Substitutions in a minibinder against Bacteroidales Smc

The target was the chromosome partition protein Smc from Bacteroidales, possibly a single domain of it: MGSYEKTMADLSEMKSRFQSGFSSSDRLLLDRLHRLIYGSEITNTGCSDCYRDAYVMIYNKLKTDKEMPKAPNYILKGGALIHPVGTSRFYTNPLPSDDIAEEFLSKFPQEVNKFAQLPVDWEDRVAAYKARKAEEARAKAEAEKKAEGENATTVNDSEAEELKTSLIEAGQQIESLRKDKEDLSTTVKTLIEEKAELTQKVEALNKLLAERAESESAGENSESEEVNNLQMELATAKAELEAAQAENEQLKLDNRALKAANTRLKNNSAKDAE

The starting design was a 64-residue minibinder: SRIIRPLRRPLVPVLKILLIKIQMLRRAIKALSADDPDDEDAKRAIRQSEREEKETRRQIKAAR

A model of the two together, with the target as the first chain:
Amino acid sequence: MGSYEKTMADLSEMKSRFQSGFSSSDRLLLDRLHRLIYGSEITNTGCSDCYRDAYVMIYNKLKTDKEMPKAPNYILKGGALIHPVGTSRFYTNPLPSDDIAEEFLSKFPQEVNKFAQLPVDWEDRVAAYKARKAEEARAKAEAEKKAEGENATTVNDSEAEELKTSLIEAGQQIESLRKDKEDLSTTVKTLIEEKAELTQKVEALNKLLAERAESESAGENSESEEVNNLQMELATAKAELEAAQAENEQLKLDNRALKAANTRLKNNSAKDAE
Amino acid sequence: SRIIRPLRRPLVPVLKILLIKIQMLRRAIKALSADDPDDEDAKRAIRQSEREEKETRRQIKAAR
């Protein structure tokens, strides 16, 4: 029996205790899964509502994924945020990929203490990341020289080198902003789809409520599992609401960073264009 | 006592999630179109989002 199937069976079995309270062994399972999935402890181990919230988050995450999560190689300390160079986005746990952490550490290796966990070979991984990015930049610069023809300059190598460095940095900033706008466009498309799905869910819930109003004479005993399912559905919706609020706060931060980067680029372009 | 009231309670959180997604969408469109004041598609989408927010708030109030 696979680890996923056993875990889902355990979670399904403890559903009957969701309202009345999880046992000590139930809480140990939720603690382990929370660390595996989110890289952090459940906020207050004496809080039964905190364990109910964790159960809903864990159950829905695993049900959607249909497999056990792979442990992330990079885990931030609680409350830590990182902002990789070339992005307008701040990141927290779980990090979307190892590249996010490796890009950050390539510029700020002294910030390694922001990580609660990282691979023992993280320095080698960061060096490989840097080498890959340097090769990409060299290949791009070579392609541009071929397209434009190469100009020899004999006037001042120091001034020419400073200008070349400035142009490369400006090109990197422009490309970073372009990527951020593409990501934001993808976010817009995702939000449109999520909005449509939520609208349909509202319609379905209204229809279900009307149908149950017609059948409300059903006995209390026949509704026991239904009440438990409704309580779990309510807890799911509350957890999703908290997640949506956190995503909205992250979007606000991303937009501030994008606006600041755009302002910096416009100021540099106006100065250079004189 | 009132049989229908407990069944209506899950609707409010879902409507609140929808409200937040509408707000996020408006924010993202505003940020995406900030450099192009002549983007009429973005202006139309922002106005639509404002109307949808107002309606969603009305539905939340009605569902309480």

The site lay along two helical stretches of the target, roughly K181 to E216 and S224 to N262. It combined nonpolar residues, such as V188, L191, L198, L205, L230 and L234, with charged ones, such as K181, E194, K195 and E247. The binder's first helix ran along both stretches, while its second helix contributed a salt bridge from E52 to target K195. All structures and binding effects described here were computed, not measured. Each variant was made from the best design so far and compared with it, and substitution positions refer to the binder.

(1) K to F at position 21 was predicted to weaken binding greatly. In the first helix, K21 had formed salt bridges with target E194 and E247 and rested against L198. The phenylalanine touched target L191, E194, L198 and A244 but had no charge to offer either glutamate. The added nonpolar contact apparently could not make up for the lost charge pairing, and the starting design was kept.

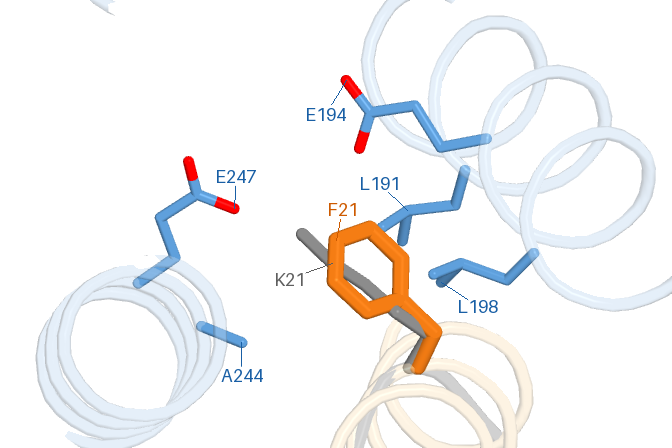
K to F at position 21, with target L191, E194, L198, A244 and E247; in the close-ups the old side chain is gray, the new one orange and the target's residues blue. Throughout, dashed lines are the polar contacts of just the one model drawn; only those that persist from model to model count as bonds in the text.

(2) For L to A at position 25, computed binding to the target was far lower. L25, one helical turn beyond K21, had sat against target V188, L191, I192 and K195. The variant could not be placed on the target with confidence, so its contacts were unknown. A lone methyl group was probably too small to cover this largely nonpolar patch, and leucine stayed.

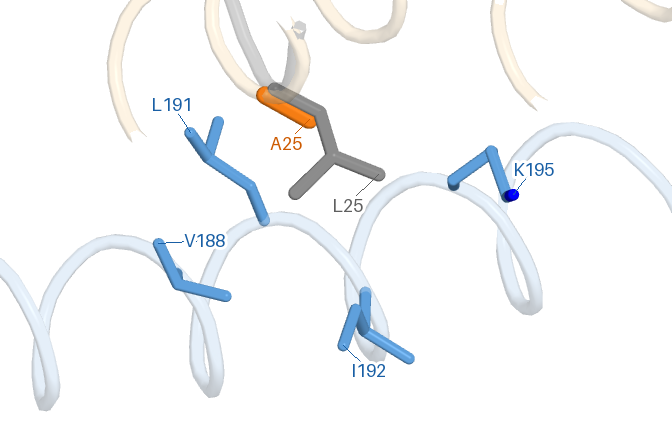
L to A at position 25, with the variant laid onto the earlier design's pose and target V188, L191, I192 and K195 drawn.

(3) The next substitution was P to A at position 13: predicted binding improved. P13 had lain against target L234 and A237, which the alanine only grazed. Near the binder's N terminus, S1 gained a hydrogen bond to target E216, and I3 met E226. The weaker local contact did not explain the gain. Proline lacks the backbone NH needed for helical hydrogen bonding, so alanine may have allowed a more regular helix that fitted the site better. This variant became the best design so far.

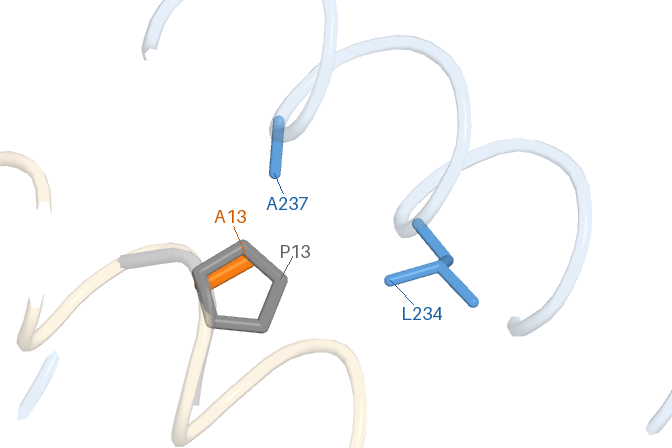
P to A at position 13, with the old binder laid onto the new pose and target L234 and A237 drawn.

(4) With P to I at position 10, the binder was expected to bind more tightly. P10 had touched only target L234, whereas the isoleucine also reached L205, L230 and E233, spanning both helical stretches. Binder R2, P6 and L11 gained contacts with target V227, L230 and L209, respectively. Binder S1 lost its hydrogen bond to E216, and I17 and I29 lost contact with target A237 and F90. The benefit plausibly came from fitting a larger nonpolar side chain among the target's leucines, from removing another helical proline, or from both. This variant, carrying A13 and I10, became the best design so far.

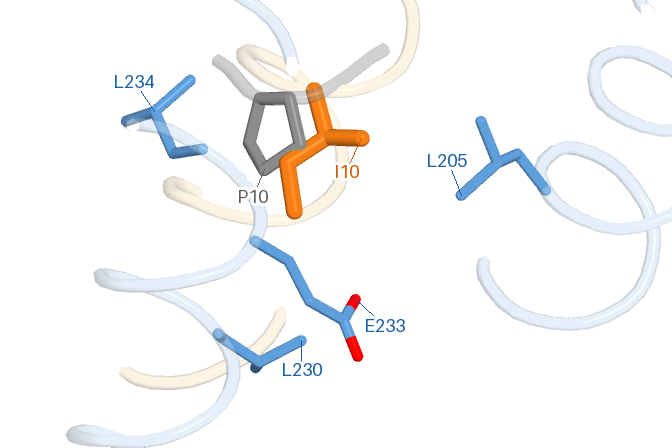
P to I at position 10, with target L205, L230, E233 and L234.

(5) R to H at position 8 likely made the binder neither tighter nor looser, according to the prediction. R8, early in the first helix, had only brushed target L209, and the histidine ring settled against it more fully. Binder R27 meanwhile lost contact with target L251. Position 8 seemed peripheral, with little depending on the arginine's charge, and the substitution was not carried forward.

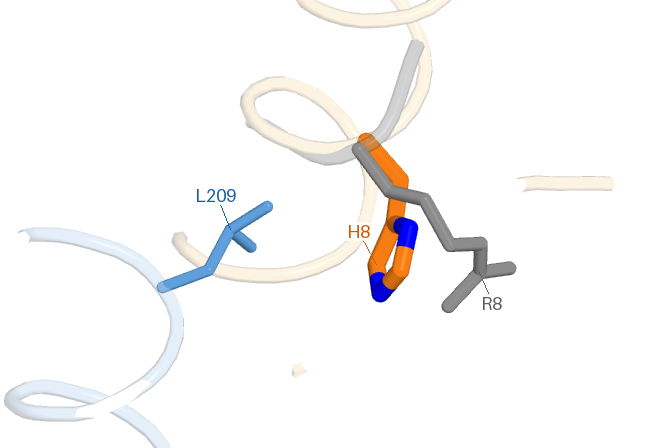
R to H at position 8, with target L209.

(6) The variant with L to V at position 11 showed predicted binding on par with the best design so far. L11 had contacted target V202, L205 and L209, and the shorter valine kept only L205. Binder V14, a turn further along, picked up V202, which may have offset the loss. Leucine was retained.

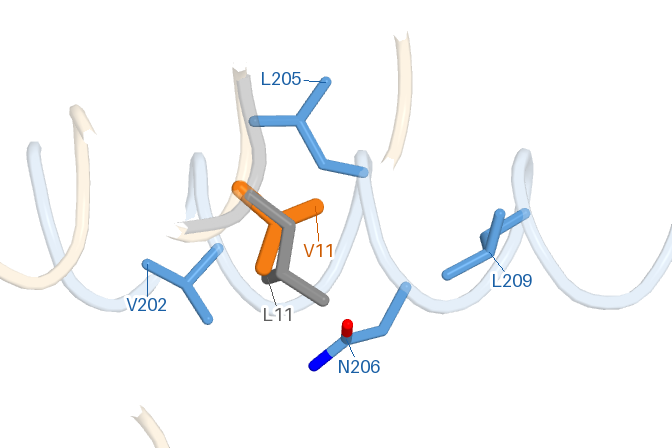
L to V at position 11, with target V202, L205, N206 and L209.

(7) A to Y at position 31 had no appreciable effect on modelled binding. Near the end of the first helix, A31 had touched target N255. The tyrosine instead reached L184, L258 and K259 and formed a hydrogen bond to the backbone of L258. Binder I29 and L32 moved from target V188 and S185 to F90, while R27 lost L251 and R8 gained L209. The ring therefore appeared to trade contacts without a net benefit, and it was not adopted.

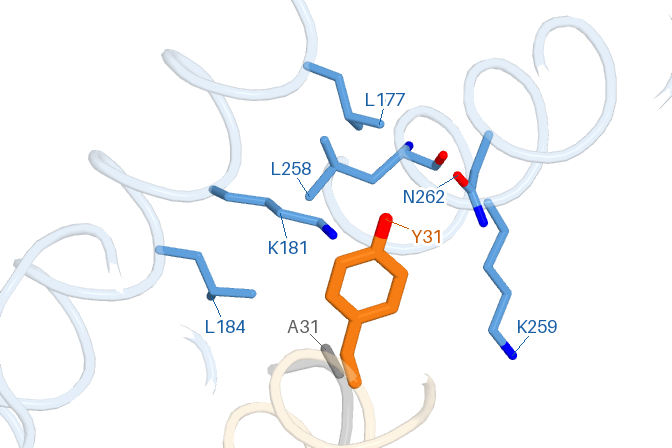
A to Y at position 31, with the old binder laid onto the new pose and target L177, K181, L184, L258, K259 and N262 drawn.

(8) For L to A at position 11, computed binding held steady. Like valine, alanine kept target L205 and gave up V202 and L209, and binder V14 again took up V202. The same truncation had been very costly at position 25, which suggested that leucines on one binding face could differ widely in importance. The design kept L11.

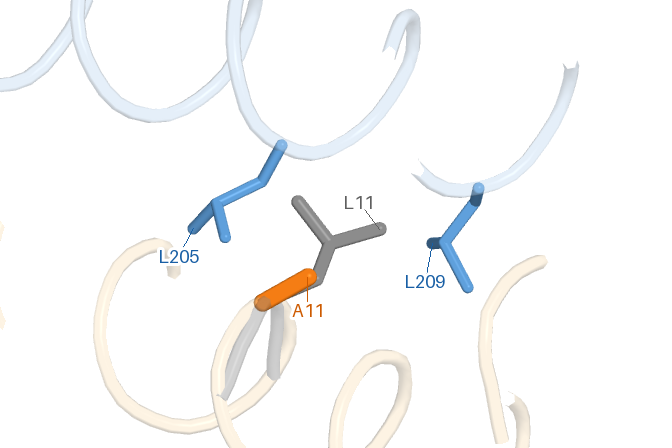
L to A at position 11, with the old binder laid onto the new pose and target L205 and L209 drawn.

(9) The next substitution was L to I at position 11: predicted binding held. The isoleucine preserved contact with target L205 and L209 and exchanged V202 for N206. Elsewhere, binder R8 and V14 gained target L209 and V202, D35 formed a hydrogen bond to N262, and I29 lost V188. With alanine, valine and isoleucine all matching leucine, the position seemed insensitive to size and branching within this nonpolar range. The best design so far was unchanged.

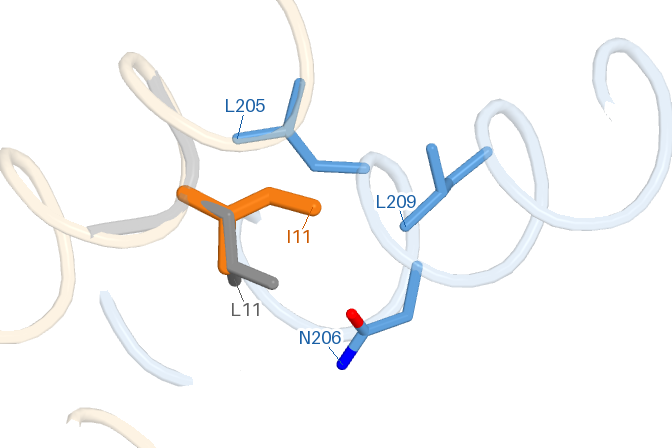
L to I at position 11, with the old binder laid onto the new pose and target L205, N206 and L209 drawn.

(10) With R to V at position 2, the binder was expected to bind about as tightly. R2, in the N-terminal loop, had leaned on target S222 and V227. Valine kept V227 alone, and binder S1 regained its hydrogen bond to target E216. The arginine had formed no salt bridge, which may explain why its charge was dispensable. The substitution was not kept.

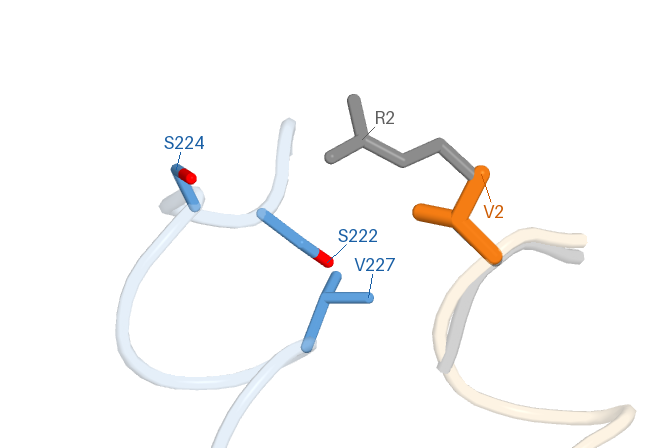
R to V at position 2, with target S222, S224 and V227.

(11) K to E at position 16 likely left the binder neither tighter nor looser in the model. Both side chains lay against target L241 from the middle of the first helix. Farther away, binder D35 gained a hydrogen bond to target N262, and I29 lost V188. Unlike K21, this lysine had no charged partner, and the contact probably relied on the methylene groups that lysine and glutamate share. K16 remained.

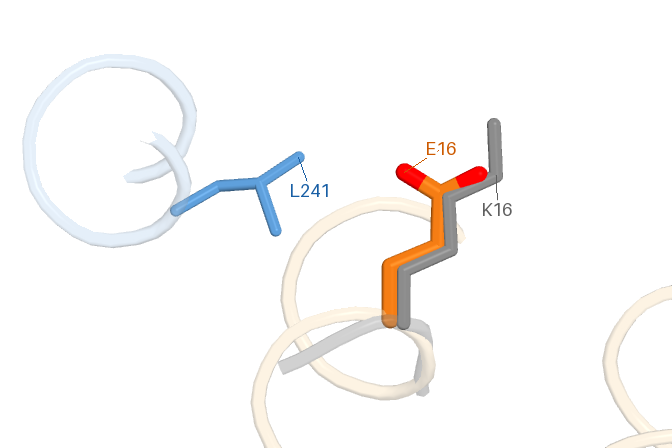
K to E at position 16, with target L241.

(12) The variant with R to S at position 2 showed predicted binding comparable to the best design so far. Serine gave up target S222 and V227 and formed a hydrogen bond to E216, as did the backbone of binder I3. Together with the valine result, this suggested an adaptable terminus whose alternative contacts were of similar worth. R2 was retained.

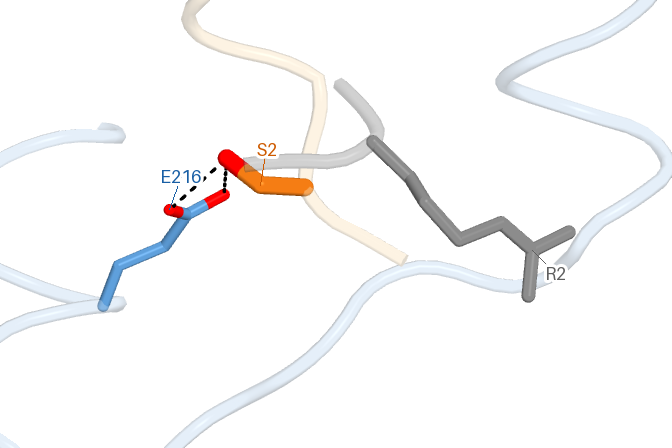
R to S at position 2, with the old binder laid onto the new pose and target E216 drawn.

(13) L to Y at position 25 left computed binding essentially unchanged. The tyrosine covered the same target residues as leucine, V188, L191, I192 and K195, and binder K21 added a contact with L191. Given the alanine result, this patch appeared to need a large side chain with ample nonpolar surface, whether aliphatic or aromatic. Tyrosine was not carried forward.

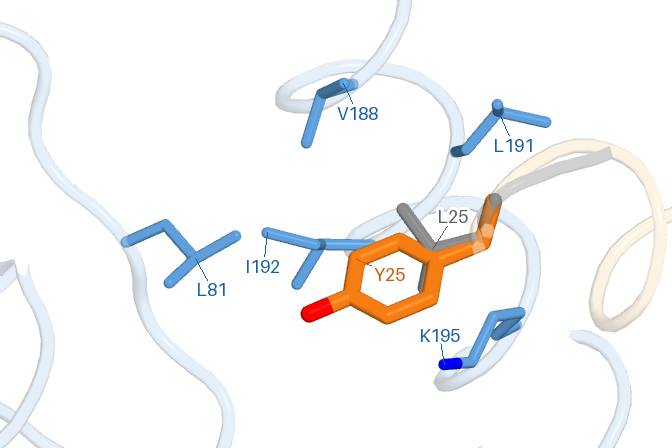
L to Y at position 25, with the old binder laid onto the new pose and target L81, V188, L191, I192 and K195 drawn.

(14) For I to Q at position 17, modelled binding stayed level. In the middle of the first helix, glutamine maintained the isoleucine's contacts with target L198, E240 and L241 and added a hydrogen bond to the backbone of A237. Binder K21 gained nonpolar contact with target E194, I29 and L32 met F90, and I29 lost V188. The hydrogen bond may have just repaid the cost of placing a polar amide among leucines. Isoleucine stayed.

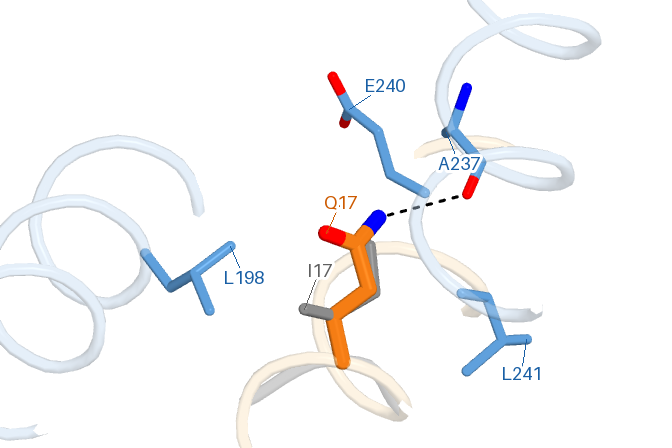
I to Q at position 17, with the old binder laid onto the new pose and target L198, A237, E240 and L241 drawn.

(15) The substitution examined here was I to M at position 4: predicted binding was maintained. At the start of the first helix, I4 had touched target R212, A213 and E216. Methionine kept R212 and A213 and exchanged E216 for L209. The two similarly sized nonpolar side chains seemed interchangeable, and I4 was kept.

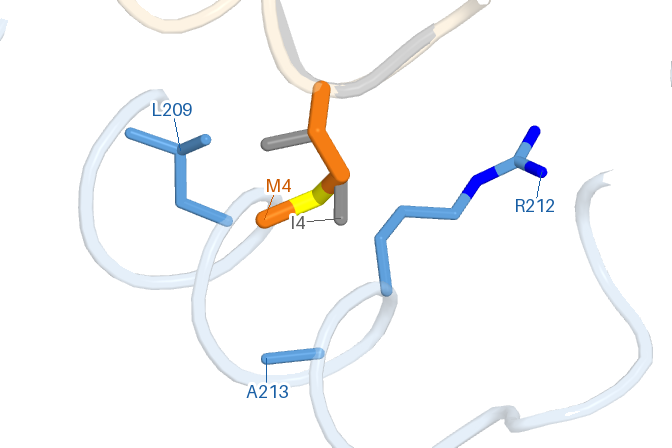
I to M at position 4, with target L209, R212 and A213.

The best design overall was variant 4, which combined P to A at position 13 with P to I at position 10. It had a confidently modelled interface and was predicted to bind far better than the starting design. Its sequence was: SRIIRPLRRILVAVLKILLIKIQMLRRAIKALSADDPDDEDAKRAIRQSEREEKETRRQIKAAR

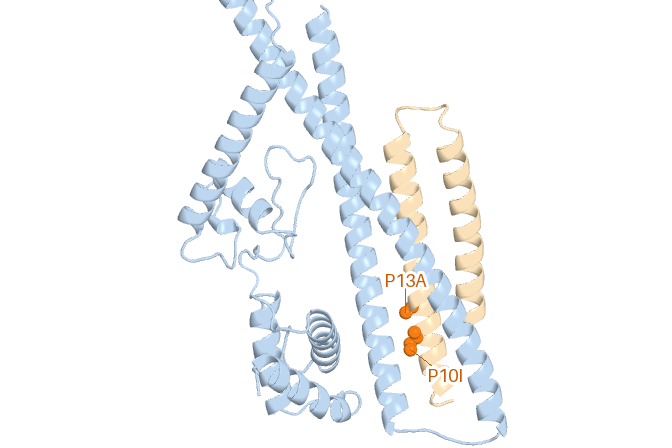
The whole final complex, with the target in pale blue, the binder in pale orange and the side chains that differ from the start as orange spheres.

The predictions favored a long binder helix lying along both helical stretches of the target, with alanine at position 13 and isoleucine at position 10, the latter reaching target L205, L230 and L234. They also favored a positive side chain at position 21 to pair with target E194 and E247, and a large one such as leucine or tyrosine at position 25 to cover V188, L191 and I192. Binder L7, V14, L18, M24 and L32 extended the nonpolar face, and D35 and E52 paired with target K181 and K195, but their importance was not tested. Positions 2, 4, 8, 11, 16, 17 and 31 tolerated the substitutions tried, with no predicted gain even where contacts were added. The features to avoid, on these predictions, were proline at positions 10 and 13, a nonpolar ring in place of the charge at position 21, and a side chain as small as alanine at position 25.